# A helical minibinder against a PilZ domain protein

The starting design is a 68-residue minibinder that lays two helices against its target, a PilZ domain-containing protein from Cystobacterineae.

Starting design: EEEEEEEEEEEEEERRRRERNREFKREYVRSLRKRVRYLERRFGGAGAPEQARRYVASLLREIRALQA

Target: MSSSSSQGRDKRVYPRIQVALTAHCRIGNRFIRDAVADLSEGGLYLRTREPAREGTAVRVALALPFADGPRYCTLVGSVARVDRDSRGLTKGLGVSFETIETEVPDREALKGFLAKAG

The binder's first helix runs across the target's strands. N21, F24 and K25 gather around target F31, while E27 and Y28 meet target H24, and K34, R35 and Y38 reach target R71 and Y72. The second helix adds contacts through Y55, E62 and L66.

All outcomes come from assessing predicted structures, so both are computed rather than measured. Each step mutates the parent, meaning the best design so far. Residues belong to the binder unless marked as the target's.

## The strand face and its flanks

Q: Step 1 makes E27->H/Y28->F. What happens?

A: The design ranks far lower. In the parent, E27 hydrogen-bonds to target H24 and forms a salt bridge with target R33, while Y28 lies against target H24, R26, F31, R59 and A61. The variant cannot be placed reliably, so its contacts are unknown. Removing the charge, the hydroxyl or both may be responsible.

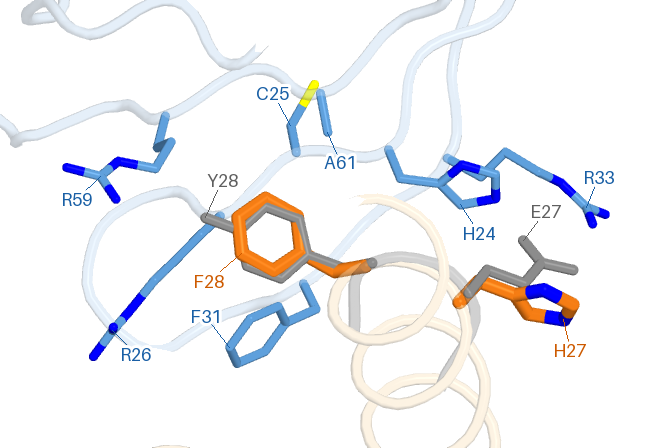
E27->H/Y28->F near target H24, R26, F31 and R33, with old side chains in gray, new ones in orange and target residues in blue. Here and below, any dashes link polar atoms that lie close in one sampled model; the text counts only contacts that most of the models share.

Q: How does N21->A/E27->Y fare in step 2?

A: Predicted affinity falls sharply. Alanine cannot make N21's hydrogen bond to the backbone of target F31. Y27 rests on target H24 but gives up the glutamate's polar contacts. Salt bridges from E23 to target R33 and from E62 to target R59 also disappear, so the cost may be spread over several sites.

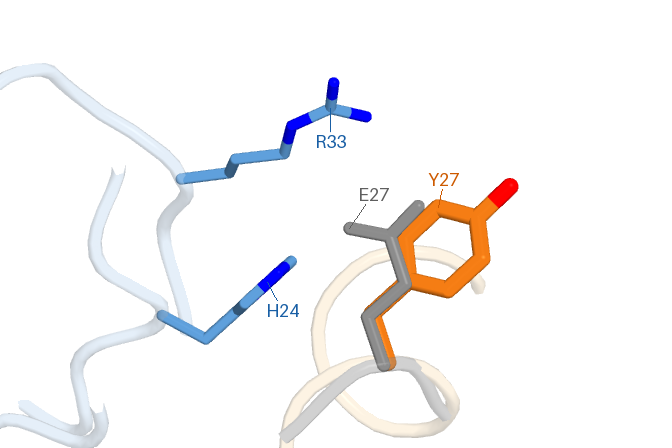
E27->Y beside target H24 and R33.

Q: What follows from E27->R/L66->R in step 3?

A: The pair is predicted to be severely damaging, and no dependable pose emerges. Going by the parent, one arginine would face the like charge of target R33, and the other would replace a nonpolar contact with target F31. Either could be unfavorable.

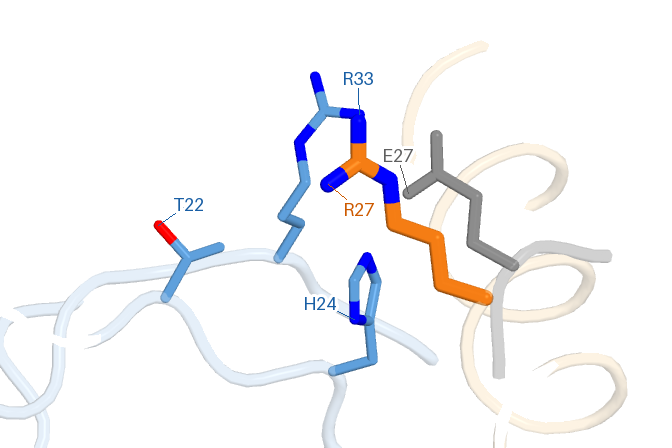
E27->R laid onto the parent's pose, near target T22, H24 and R33.

Q: Step 4 brings R35->E/E62->D. Where does it rank?

A: It ranks far below the parent. R35 normally hydrogen-bonds to the backbone of target Y72 and pairs with target D106, which glutamate might repel. E62 pairs with target R26 and R59, which the shorter aspartate might struggle to reach. The variant's placement is too uncertain to confirm either idea.

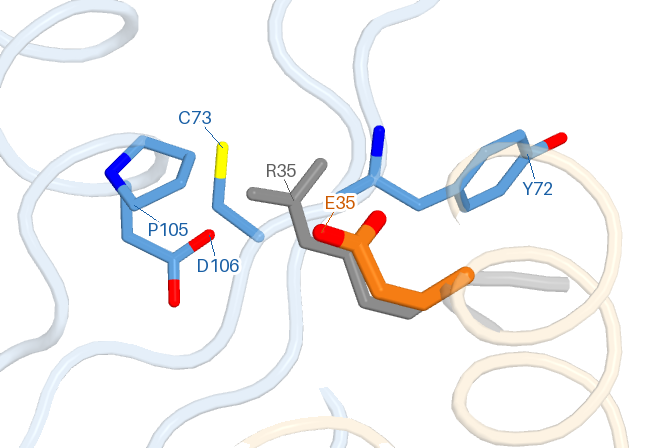
R35->E laid onto the parent's pose, near target Y72, C73, P105 and D106.

## Around target F31 and R33

Q: What does E23->D/K25->A do in step 5?

A: Predicted affinity decreases. D23, one carbon shorter, loses the salt bridge to target R33, and E27 stops resting against that arginine. A25 still touches target F31, though a methyl group probably covers the ring less well than lysine's long chain.

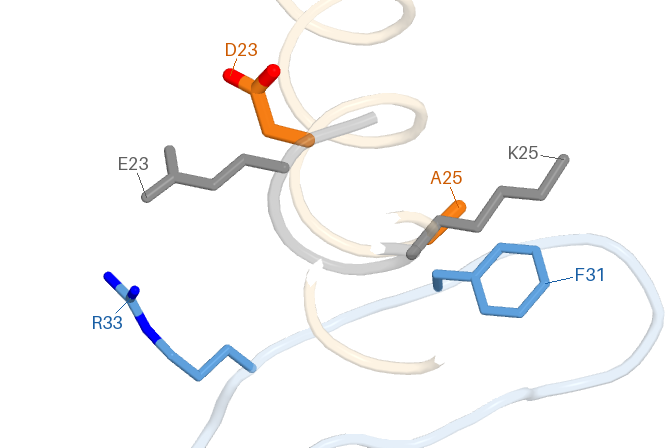
E23->D/K25->A with target F31 and R33.

Q: Step 6 introduces E1->N/F24->M. How does it compare?

A: It ranks higher and becomes the parent. Position 1 has no lasting target contact before or after. M24 keeps the phenylalanine's contacts with target F31 and I32, but not with target R33. Elsewhere, N21 gains contact with target R30 and Y38 with target Y72, while E23's salt bridge and some packing by E27 and Y28 are lost. Flexible methionine may let the helix settle better, although neither mutation is tested alone.

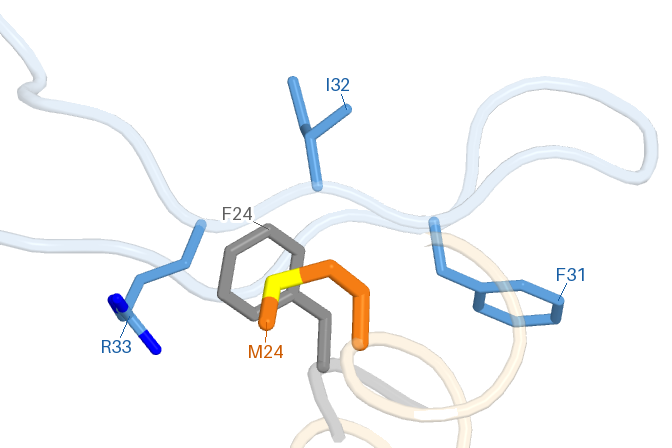
F24->M against target F31, I32 and R33.

Q: What is the effect of L32->V/L66->I in step 7?

A: Predicted affinity falls. V32 loses the leucine's faint contact with target T74. I66 keeps target F31 and adds target R26, and E62 now leans on target R59. These contacts do not readily explain the fall. Both new residues branch close to the backbone, which generally suits a helix less well than leucine does.

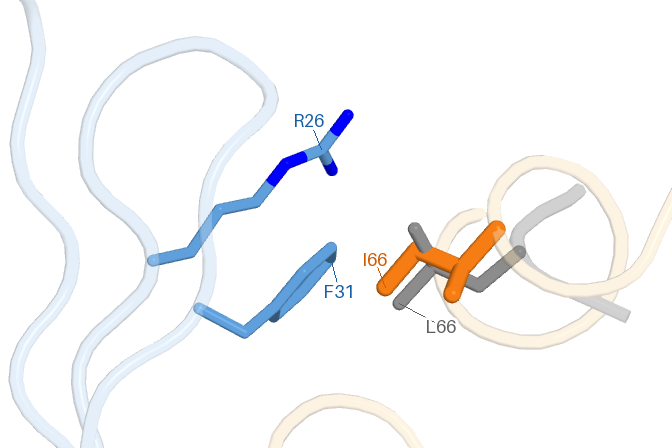
L66->I beside target R26 and F31.

## The charged groups at target R33, R59 and D106

Q: Step 8 makes E27->L/E62->Q. What is the result?

A: The pair is predicted to be tolerated, ranking about level, and the parent stays. L27 exchanges a hydrogen bond and a salt bridge for packing against target H24 and R33. Q62 replaces its salt bridges with a hydrogen bond to target R59. Y28 regains target A61, while R35 loses target T74. Neither negative charge seems essential when other contacts compensate.

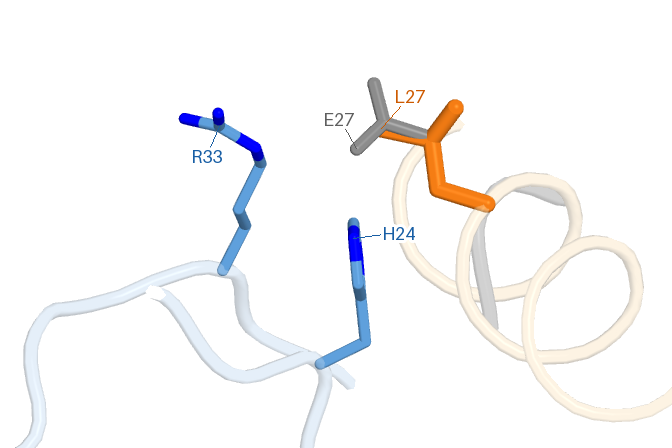
E27->L with target H24 and R33.

Q: How does the design respond to R35->Y/E62->Y in step 9?

A: Predicted affinity is essentially unchanged, and the mutations are not kept. Y35 still lies along target Y72, C73 and T74. It loses the arginine's hydrogen bonds there, but hydrogen-bonds to target D106 in place of the salt bridge. Y62 trades its salt bridges for a hydrogen bond to target R26 and packing against target R59, and S31 gains a hydrogen bond to target H24. Tyrosine's reach and polar tip may stand in for charge.

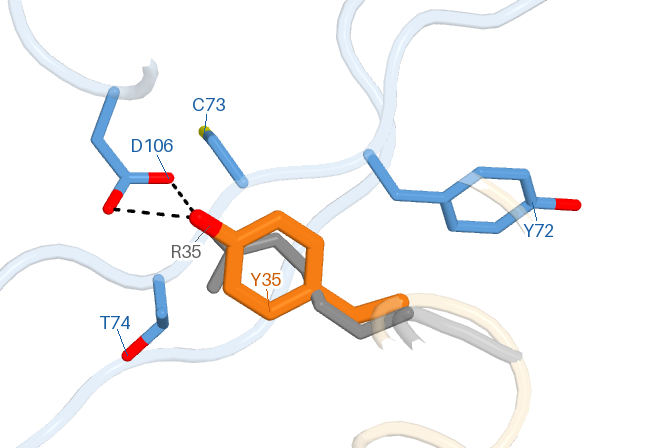
R35->Y among target Y72, C73, T74 and D106.

## The stretch from target H24 to R33

Q: What comes of R17->E/Y28->F in step 10?

A: The variant ranks lower. The contacts alone would suggest otherwise: E17 turns a like-charge encounter with target R30 into a salt bridge, and F28 keeps the tyrosine's neighbors while adding target R59 and A61. Step 1 also contains Y28->F, so the hydroxyl may matter, but neither step isolates it.

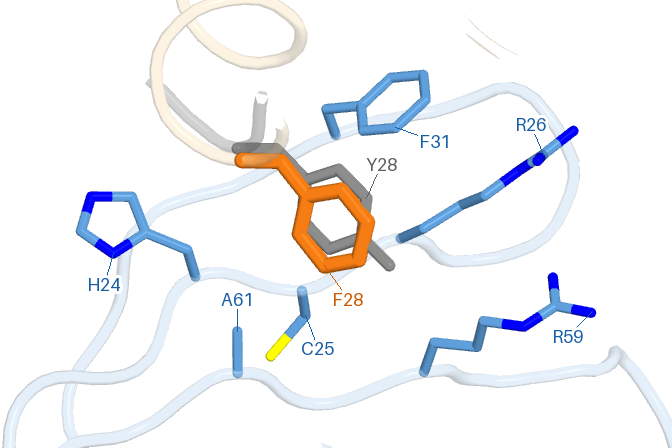
Y28->F among target H24, C25, R26, F31, R59 and A61.

Q: Step 11 combines E27->R/L66->P. How does it fare?

A: This combination is predicted to be damaging. R27 touches target H24, but puts a positive charge near target R33 where there was a salt bridge. P66 leaves target F31 and only grazes target R26, and proline may also disturb the helix end. Y28 gains neighbors, but R35 loses target T74 and Y38 loses target Y72.

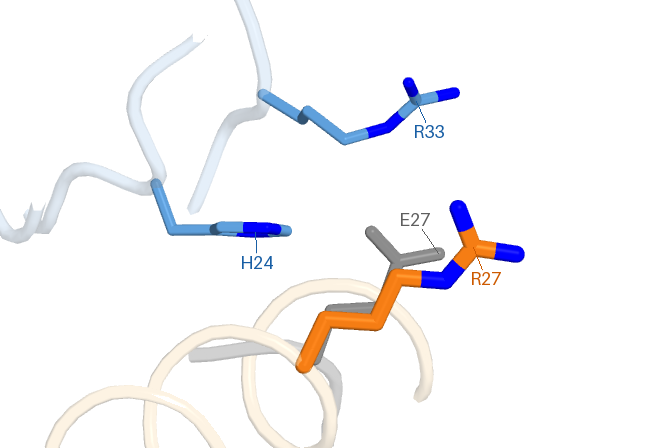
E27->R next to target H24 and R33.

Q: Where does R17->A/K25->Q rank in step 12?

A: It ranks lower than the parent. A17 removes the like charge near target R30 and scarcely reaches it, Q25 stays against target F31, and Y38 gains a hydrogen bond to target R71. The contacts give no clear reason for the drop. Still, steps 5 and 10 also replace K25 or R17 and rank lower.

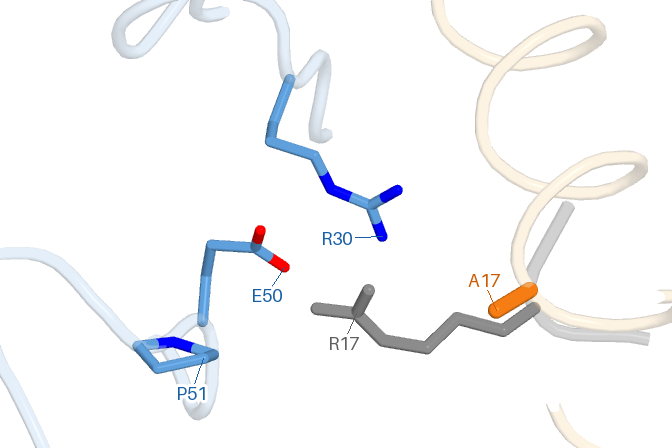
R17->A near target R30, E50 and P51.

Q: What does step 13, N21->E/M24->W, produce?

A: A decrease in predicted affinity. E21 retains the hydrogen bond to the backbone of target F31 and adds a salt bridge with target R30. W24 touches target R33 as well as target F31 and I32. Farther along, however, R35 loses target T74 and Y38 loses target Y72, while Y28 gains target R59 and A61. The bulky indole may shift the helix, offsetting the local gains.

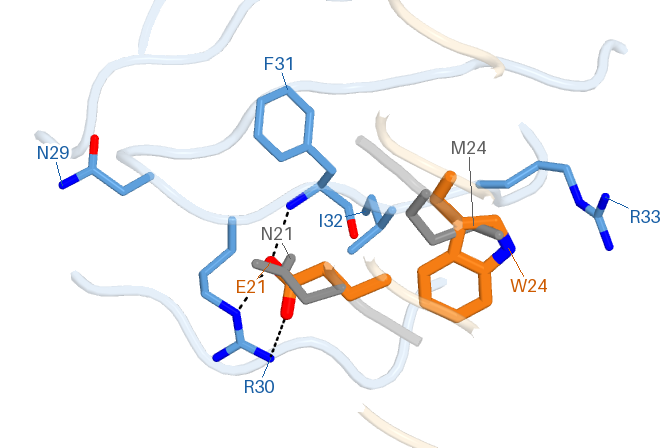
N21->E/M24->W along target N29, R30, F31, I32 and R33.

Q: Step 14 makes Y28->R/L66->N. What happens to predicted affinity?

A: It falls steeply, and the binder has no trustworthy placement. In the parent, Y28 covers target H24, C25, R26 and F31, and L66 also meets target F31. Arginine would bring positive charge close to target R26, and asparagine would put a polar group at a hydrophobic contact. Both are plausible causes.

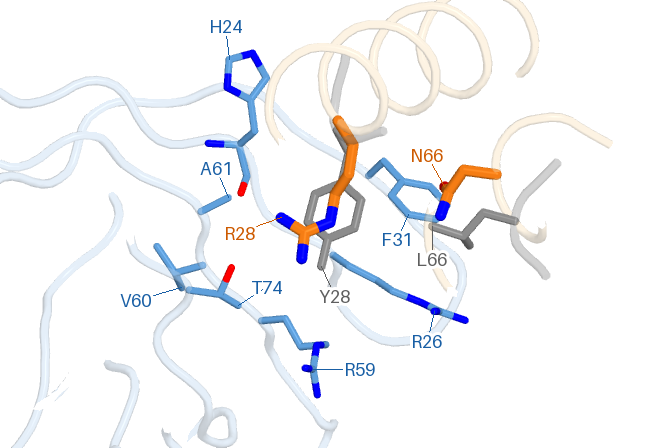
Y28->R/L66->N laid onto the parent's pose, near target H24, R26, F31, R59 and A61.

## The surface around target A61, R71 and Y72

Q: How does E23->R/S31->F compare in step 15?

A: Predicted affinity rises, and this design becomes the parent. Position 23 has no persistent target contact in either form. The binder's small S31 touches target H24, whereas its new F31 reaches target A61, L62, A63 and Y72. Covering this largely nonpolar patch probably outweighs the loss of E27's hydrogen bond to target H24 and R35's contacts with target T74. A contribution from R23 cannot be excluded.

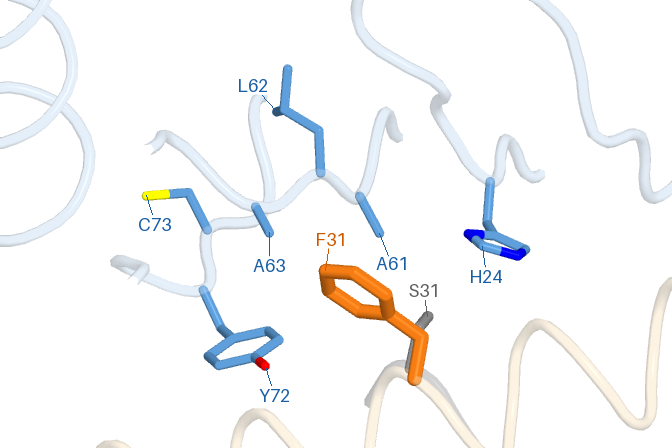
S31->F among target H24, A61, L62, A63, Y72 and C73.

Q: Step 16 introduces V36->I/R42->F. What is the outcome?

A: The design ranks lower. Neither residue at position 36 holds a target contact. F42 removes a like charge near target R71 but finds no partner of its own. E27 recovers its hydrogen bond to target H24, while Y55 loses target P105. Adding hydrophobic surface that the target does not cover may bring no benefit, though the cause of the drop is unclear.

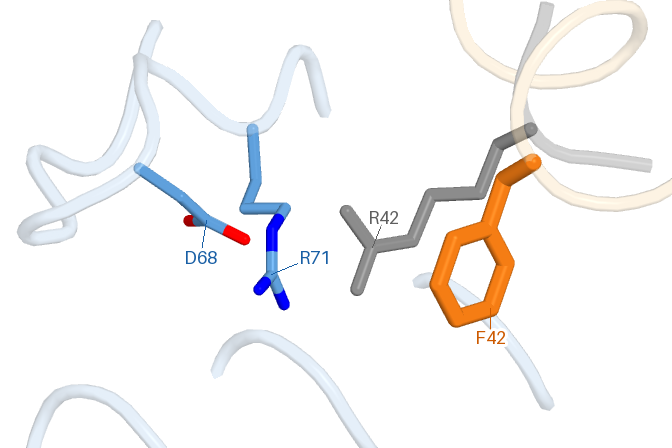
R42->F near target D68 and R71.

## What the target wants from a binder

The best design overall comes from step 15. It carries E1->N/E23->R/F24->M/S31->F, ranks far higher than the start and has a confidently predicted interface.

Final design: NEEEEEEEEEEEEERRRRERNRRMKREYVRFLRKRVRYLERRFGGAGAPEQARRYVASLLREIRALQA

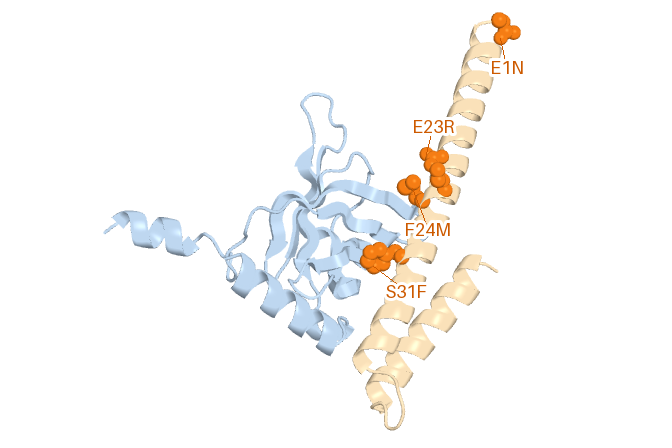
The whole final complex, with the target in pale blue, the binder in pale orange and side chains that differ from the start as orange spheres.

The predictions favor a helix that lays nonpolar and aromatic side chains across the target's strands: methionine at 24 against target F31 and I32, tyrosine at 28 over target H24 and R26, and phenylalanine at 31 on the patch around target A61 and Y72. K25 and L66 complete the cover of target F31. Because mutations come in pairs, each individual preference is an inference.

Around this core, the favored design keeps N21 hydrogen-bonded to the target backbone, with Y38 and Y55 packed near target Y72 and P105, respectively. Position 35 appears to suit a long hydrogen-bond donor facing target D106, either arginine or tyrosine. Position 27 accepts glutamate or leucine, and position 62 accepts glutamate, glutamine or tyrosine.

The predictions argue against arginine at 27 or 28, histidine or tyrosine at 27, phenylalanine at 28, glutamate at 35 and tryptophan at 24. Variants replacing R17, N21, K25 or L66 also rank lower. An extra salt bridge or a larger side chain does not by itself raise predicted affinity, and added bulk looks most useful where it covers a nonpolar patch on the target.